A phenylalanine on a helix of thioredoxin TrxB1_1, from Actinomycetes, marked the target site, a largely nonpolar patch bordered by a strand. The starting binder was a 63-residue, three-helix minibinder. All structures and binding effects described here were model predictions, and experiments might show otherwise.

Target sequence: MPTVSLNHDTFESTVTDNSLVLVDFWASYCRPCHAFAPTYERSAQTHPDVVHAKVDTQTEPALAAAAGVRSIPTVMAFRDGVLVITSPVPCPRPSSKT

Starting binder sequence: DDEIERELERYVRLADEHFEKKGGSRIIRFFYENLLKAMERGSREEKAEYLAQLKALWRALQQ

Here is the predicted structure of the unmutated complex.
Amino acid sequence: MPTVSLNHDTFESTVTDNSLVLVDFWASYCRPCHAFAPTYERSAQTHPDVVHAKVDTQTEPALAAAAGVRSIPTVMAFRDGVLVITSPVPCPRPSSKT
Amino acid sequence: DDEIERELERYVRLADEHFEKKGGSRIIRFFYENLLKAMERGSREEKAEYLAQLKALWRALQQ
């Protein structure tokens, strides 16, 4: 399954309408984000029952701030609409599932 | 631990009053309500992290 980009208009509905959603907070200037991206895309292909979403923190700074993002890349997991995991992604081979 | 619990309750009250009187960003409200739900399910050792998140949301509401 392809990853899906979210913005402030689509974030809430995507997270609440799906049972398990991962969200990768990233930015184009962030080299560790680009190093992580292939792992995240592979996870999306391996786990089609999990929504793999992305948020560009440059175009959605208020969304990132409200989410409490302190570093990028960071992956958040939502289960049944509730944030259950926040995991800053350590360089270079982080798991998108934690 | 009792201090963290009291601060959590205080910030929850402040946030609830803010949303009632002034409204606020939909996305900040979403994460606030999400945090409340997470706290209902979370362990005791996570309370300090919840407080830090709640304080950050409160600061975002003041801007």

At the start, Ile27, Phe30 and Phe31 of the binder's second helix gathered around that phenylalanine, target Phe11. Further along the helix, Asn34 and Lys37 met the target strand near Val82. From the binder's third helix, Glu49 reached target Arg70 and Leu57 lay against target Ala66. Each design was made from the incumbent, the best design so far, and compared with it.

## Design 1: N34D

Once N34D was made, the predicted interaction with the target was undermined. Binder Asn34 had hydrogen-bonded to the backbone of target Gly81 and Leu83 while resting against Val82 and Leu83. With aspartate, the binder could not be placed reliably. The two side chains are similar in shape, but aspartate has no amide to donate hydrogen bonds, and its charge would probably sit badly beside backbone carbonyls. Asn34 stayed.

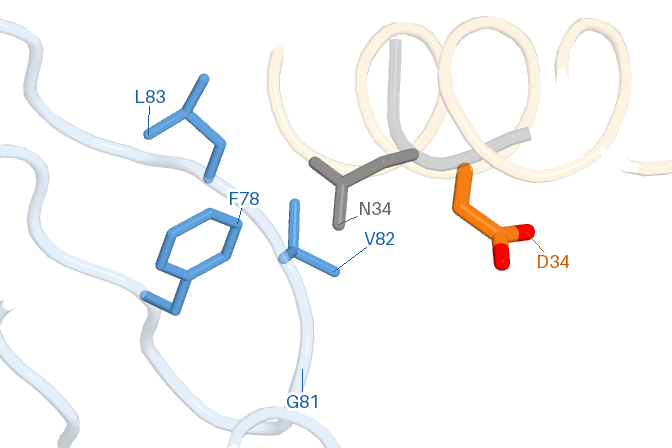
N34D laid onto the earlier design's pose, with the old side chain in gray, the new one in orange, and target Phe78, Gly81, Val82 and Leu83 in blue. In every panel, a dashed line is a polar contact in that particular model; the description keeps to bonds found in a majority of the models.

## Design 2: E49K

On the matter of E49K, predicted binding was essentially unaffected. Binder Glu49 had formed a salt bridge with target Arg70, whereas the lysine made no lasting contact. The bridge therefore seemed to be worth little, as is common for ion pairs exposed to water. The edit was not kept.

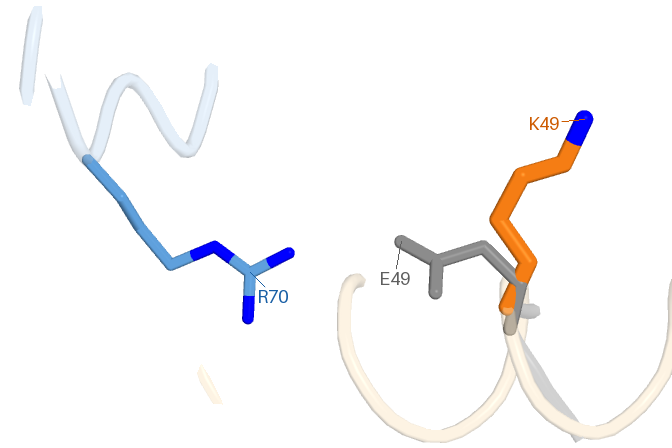
E49K beside target Arg70.

## Design 3: R41K+L57A

Predicted affinity for R41K+L57A was compromised. Binder Arg41, on the second helix, had only grazed target Arg79 and Val82, while Leu57 had covered target Ala66. The variant gave no dependable complex. Shortening the leucine plausibly removed useful nonpolar contact, although the pair did not isolate either edit. Both were dropped.

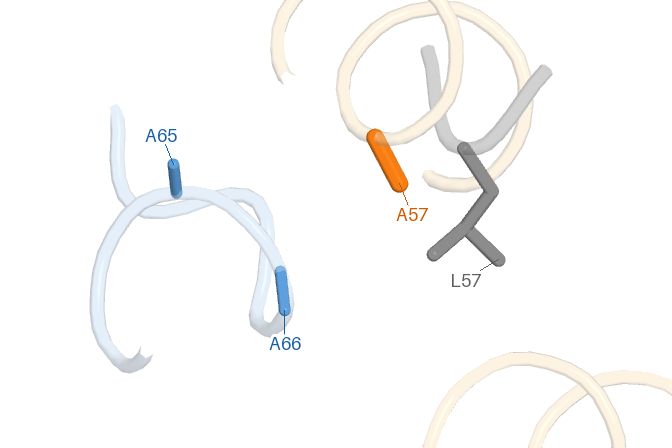
L57A near target Ala65 and Ala66.

## Design 4: L57Q

L57Q probably left the binder holding the target less tightly, according to the prediction. This time the leucine against target Ala66 was changed alone, and again no reliable binding arrangement emerged. Glutamine has comparable reach but a polar tip. Taken with the alanine variant, this suggested that binder position 57 needed both bulk and nonpolar character. Leu57 was retained.

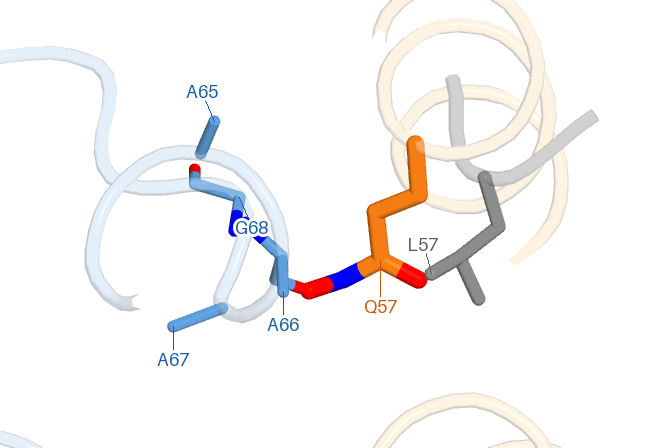
L57Q with target Ala65, Ala66, Ala67 and Gly68.

## Design 5: F30L+F31L

Relative to the incumbent, computed binding deteriorated with F30L+F31L. Binder Phe30 had lain against target Phe11, Glu12 and Val15, and binder Phe31 against target Phe11, Leu63, Ala66, Ala67 and Phe78. With leucines, the binder's placement became uncertain. Being hydrophobic was apparently not enough, perhaps because broad aromatic rings cover this patch better than smaller branched chains. Which ring mattered more was unresolved, and both stayed.

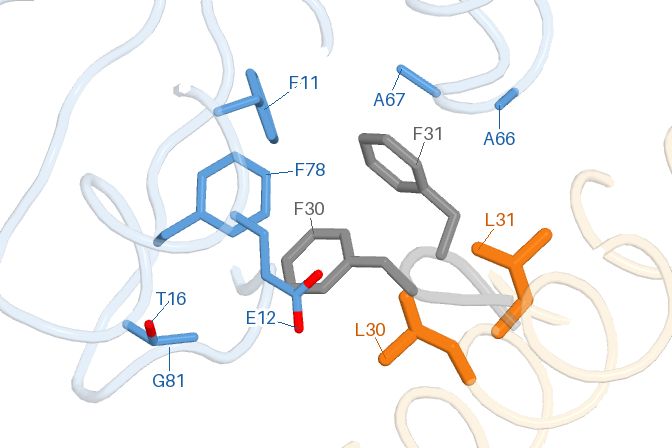
F30L+F31L laid onto the earlier design's pose, among target residues including Phe11, Glu12, Ala66, Ala67 and Phe78.

## Design 6: E46R

Once E46R was made, the modelled interaction was strengthened. Glu46, on the binder's third helix, had made no stable contact, while the arginine just reached target Val84. Elsewhere, binder Arg59 came close to target Arg70, a pairing of like charges that would not normally help. The longer side chain may have offered a foothold on the strand, though so light a touch explained the gain only in part. This design became the incumbent.

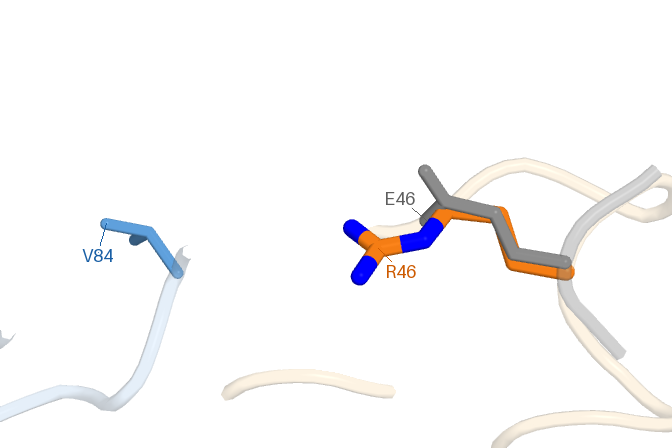
E46R beside target Val84.

## Design 7: E9A+E49M+R59A

As for E9A+E49M+R59A, predicted binding suffered. Binder Glu9, on the first helix, had no persistent target contact, and in this incumbent neither did Glu49. Their replacements gained none. Ala59 removed the like-charge approach to target Arg70, so the contacts did not account for the loss. Charged residues can also stabilize a binder's own helices, which might have mattered here. The set was discarded.

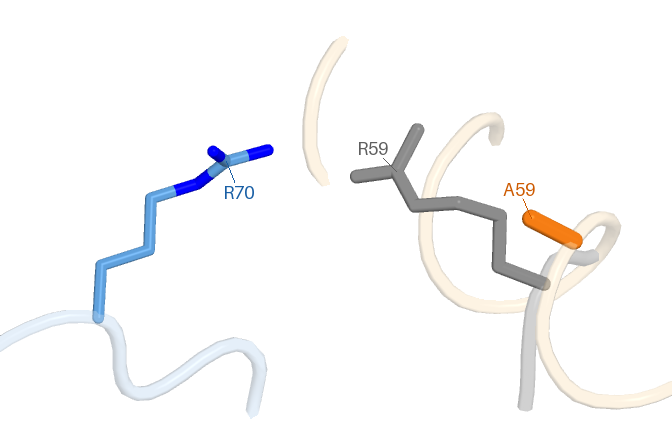
R59A near target Arg70.

## Design 8: L36V

Computed affinity for L36V was severely compromised. Binder Leu36 sat on the second helix without engaging the target, yet the valine variant had no trustworthy docked position. The cause was presumably internal: valine is shorter and less favorable in a helix, and may have disturbed the support for neighbouring interface residues. Leu36 stayed.

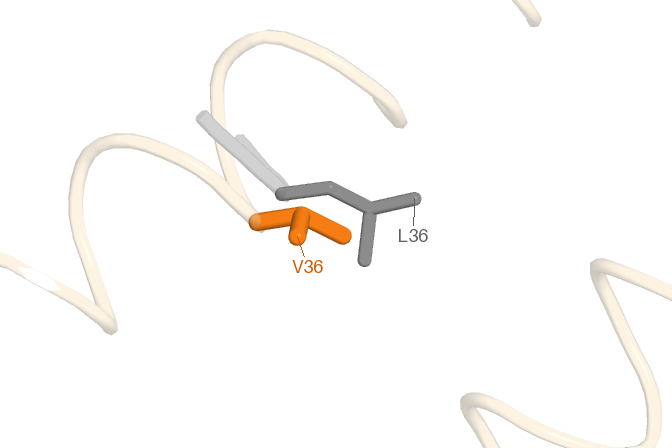
L36V, with no target residue close enough to be drawn.

## Design 9: E49M+A52R+Q53L

E49M+A52R+Q53L was predicted to leave the binder gripping the target more tightly. On the third helix, Glu49 and Ala52 had lacked stable contacts, and Gln53 had only brushed target Leu83. Now Met49 lay against target Ile85 and Thr86, Leu53 against target Thr86, and Arg52 along target Arg70. Binder Ala60 also gained contact with target Ala65, while binder Phe31 lost target Phe78 and binder Leu57 lost target Ala66.

Nonpolar side chains likely suited this stretch of strand better than the polar ones they replaced, but no single edit could be credited. E49M had also appeared in design 7 without making contact, so its role seemed to depend on its neighbours. All three edits were carried forward.

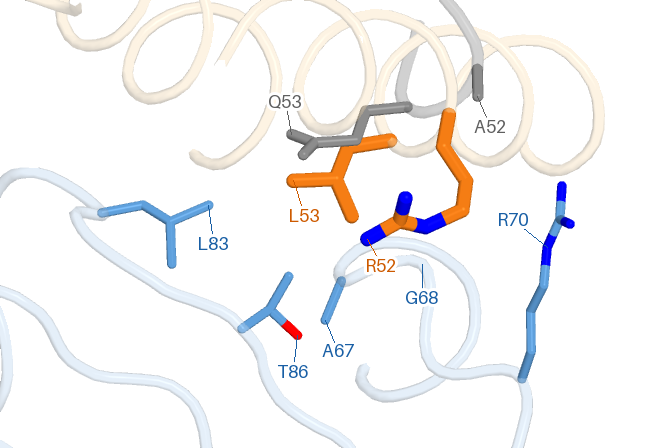
Q53L and A52R with target Ala67, Gly68, Arg70, Leu83 and Thr86.

## Design 10: F30Y+A38I

Relative to the incumbent, predicted binding deteriorated sharply with F30Y+A38I. Binder Phe30 had covered target Phe11, Glu12 and Val15, and binder Ala38 had lightly touched target Val82 and Leu83. No convincing complex was found afterwards. The tyrosine hydroxyl may have been hard to accommodate on the patch, or isoleucine may have crowded the strand. Neither edit was kept.

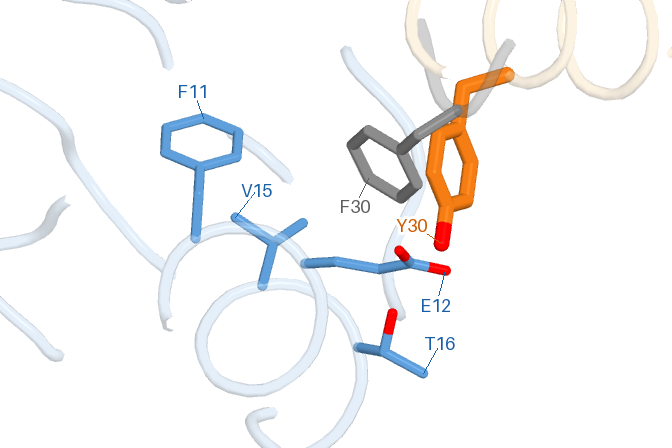
F30Y laid onto the earlier design's pose, beside target Phe11, Glu12, Val15 and Thr16.

## Design 11: E5D+Y50F

Once E5D+Y50F was made, the computed interaction was strengthened. Neither position 5, on the binder's first helix, nor position 50, on its third, held a target contact before or after. However, binder Ala38 now settled against target Leu83. Removing the tyrosine hydroxyl might have let the helices sit closer to the strand, but that was an inference, and the edits were not separated. Both entered the incumbent.

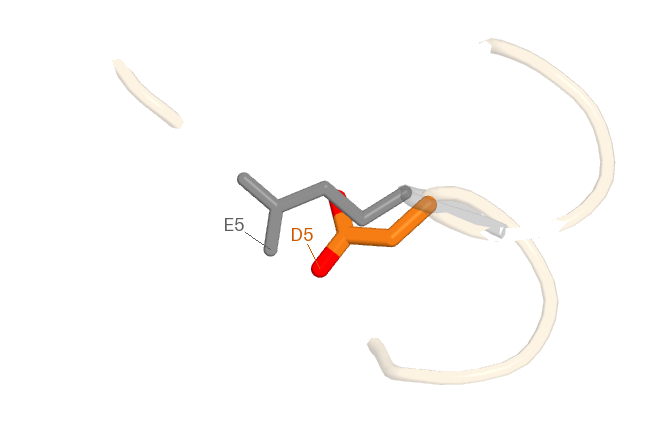
E5D, with no target residue near enough to appear.

## Design 12: H18Y+R41E+K47R+R52A

On the matter of H18Y+R41E+K47R+R52A, modelled binding suffered greatly. Binder His18 and Lys47 had no regular partners on the target. Arg41 by now rested on target Val82, and Arg52 lay along target Arg70 despite their shared charge. The variant could not be docked with confidence. Losing the long arginine side chains may have cost more in packing than was gained by relieving repulsion, though any of the four edits could have contributed. The incumbent stood.

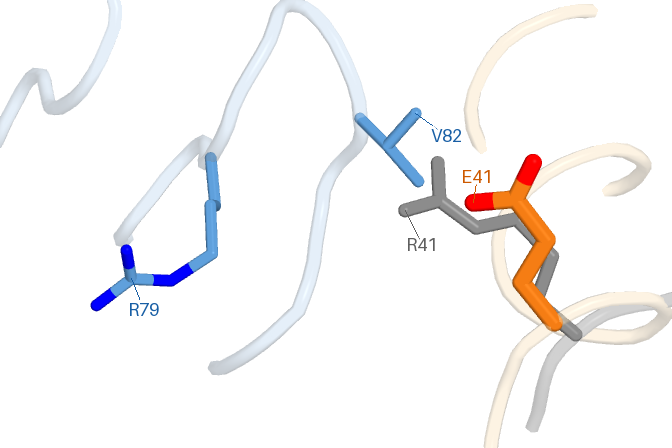
R41E near target Arg79 and Val82.

## Design 13: R26I+A38S+R46E+R52M

Expected affinity for R26I+A38S+R46E+R52M was badly compromised. Every edited binder residue had been at the interface: Arg26 against target Glu12, Ala38 against target Leu83, Arg52 against target Arg70, and Arg46 now hydrogen-bonded to the backbone of target Val84. No reliable placement remained. R46E reversed the edit that had helped alone in design 6, making it a reasonable suspect, since glutamate cannot donate that hydrogen bond. The set also removed a positive charge beside target Glu12 and put a polar group beside target Leu83. It was dropped.

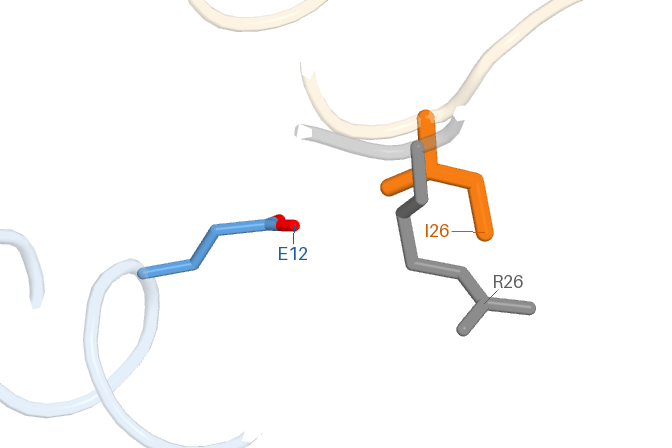
R26I laid onto the earlier design's pose, next to target Glu12.

## Design 14: F30R+A56T

By the prediction, F30R+A56T probably left the binder attached far less tightly. Binder Phe30 had sat over target Phe11, Glu12 and Val15, while Ala56, on the third helix, had skimmed target Ala65 and Gly68. The resulting complex was too uncertain to interpret. Arginine could in principle pair with target Glu12, but it would be a poor substitute for a ring on nonpolar surface. The bulkier threonine may also have interfered. Neither edit was adopted.

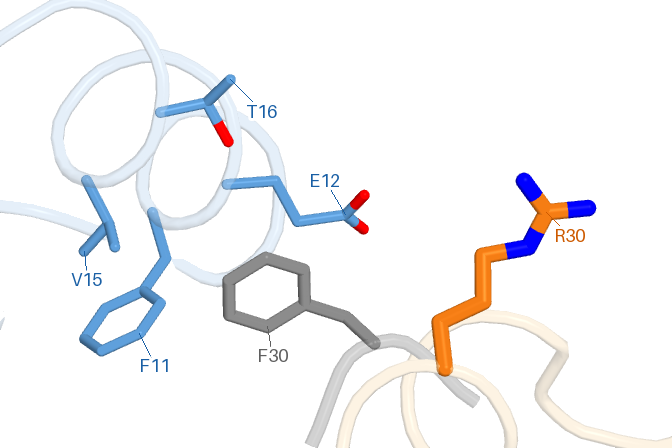
F30R laid onto the earlier design's pose, with target Phe11, Glu12, Val15 and Thr16.

## Design 15: I28L+K37E+R46K+L53M

Against the incumbent, computed binding deteriorated steeply with I28L+K37E+R46K+L53M. Binder Ile28 had been in marginal contact with target Ala66, Lys37 had leaned on target Val82, Arg46 had bonded to the backbone of target Val84, and Leu53 had met target Thr86. The variant had no well-defined binding position. Three edits looked conservative, but lysine lacks arginine's reach and broad hydrogen-bonding group, and the two nonpolar swaps altered shape. K37E also reversed a charge. The cause could not be assigned, and the incumbent remained.

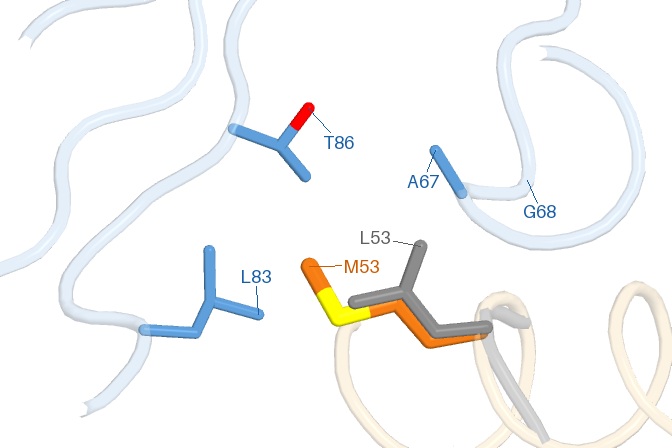
L53M laid onto the earlier design's pose, near target Ala67, Gly68, Leu83 and Thr86.

## Design 16: W58Y

Once W58Y was made, the predicted interaction was strengthened. Neither tryptophan nor tyrosine at this position on the binder's third helix made a consistent target contact, so the interface offered no explanation. The smaller ring may simply have fitted the binder's own fold better. Tyr58 was carried forward.

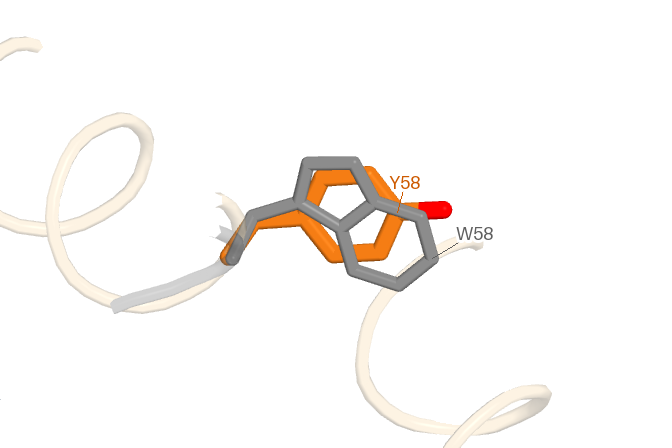
W58Y, with no target residue close enough to be shown.

## Design 17: E33R+M39V+S43P+A48P

As for E33R+M39V+S43P+A48P, predicted binding improved. Binder positions 33 and 39 lay on the second helix, 43 in the following loop, and 48 early in the third helix. None engaged the target before or after, but binder Phe50 gained contact with target Leu83. Proline restricts the backbone, so the edits may have adjusted how the third helix approached the strand. Their individual contributions were unknown, and all four were kept.

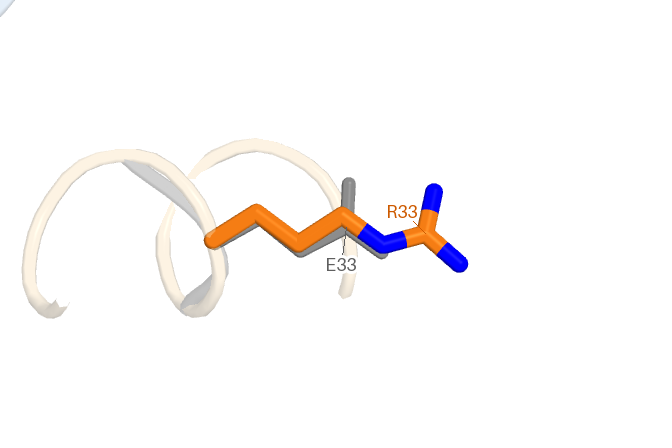
E33R, with no target residue within drawing distance.

## Design 18: N34Y+K37R+F50Y

Modelled affinity for N34Y+K37R+F50Y was heavily compromised. Binder Asn34 had nestled against target Phe78 and Val82 while hydrogen-bonding to the backbone of Gly81 and Leu83. Binder Lys37 and Phe50 had contacted target Val82 and Leu83, respectively. No credible complex was obtained. A bulky tyrosine was unlikely to reproduce the asparagine's bonds, in keeping with the sensitivity seen in design 1, although the other edits may have added to the loss. All three were discarded.

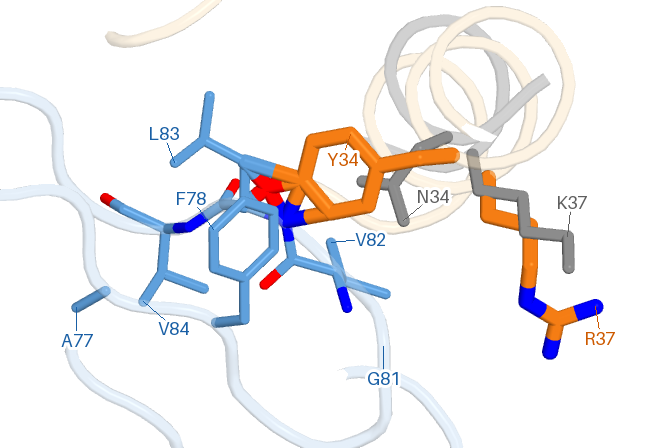
N34Y and K37R laid onto the earlier design's pose, with target residues including Phe78, Gly81, Val82 and Leu83.

## The overall best design

Design 17 was the best overall, and its predicted binding was far better than that of the starting binder, with a confidently modelled interface. It carried E5D+E33R+M39V+S43P+E46R+A48P+E49M+Y50F+A52R+Q53L+W58Y.

Final binder sequence: DDEIDRELERYVRLADEHFEKKGGSRIIRFFYRNLLKAVERGPRERKPMFLRLLKALYRALQQ

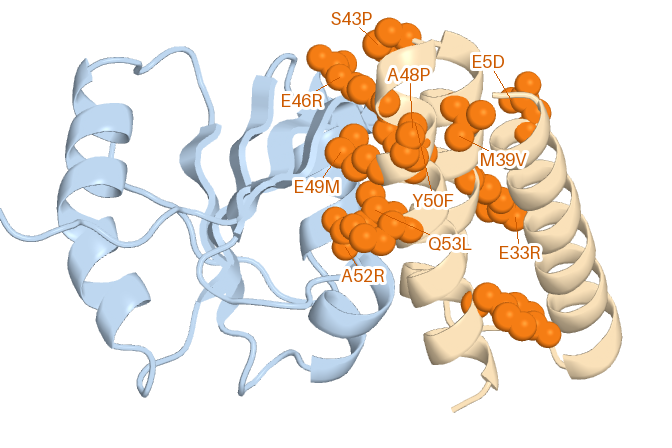
The whole final complex, with the target in pale blue, the binder in pale orange, and side chains that differ from the start as orange spheres.

## What this target wanted from a binder

The predictions favored nonpolar cover around target Phe11, supplied by binder Ile27, Phe30 and Phe31. Every design that replaced Phe30 fared worse, though always alongside another edit. At the rim, binder Arg26 formed a salt bridge with target Glu12 in the final complex.

Along the target strand, the predictions favored side chains able to hydrogen-bond to backbone: binder Asn34 for target Gly81 and Leu83, and binder Arg46 for target Val84. Single edits supported both choices. Around them lay close packing, with binder Lys37 on target Val82, a small Ala38 and an aromatic Phe50 on target Leu83, Met49 on target Ile85 and Thr86, and Leu53 on target Thr86. Target Arg70 did not appear to need an acidic partner and tolerated binder Arg52 alongside it.

The predictions argued against an acid or a bulky ring at binder position 34, against giving up the paired phenylalanines, and against a small or polar residue in place of Leu57. They also favored Leu36 over valine and Tyr58 over tryptophan, so positions without steady target contact could not be treated as free to change.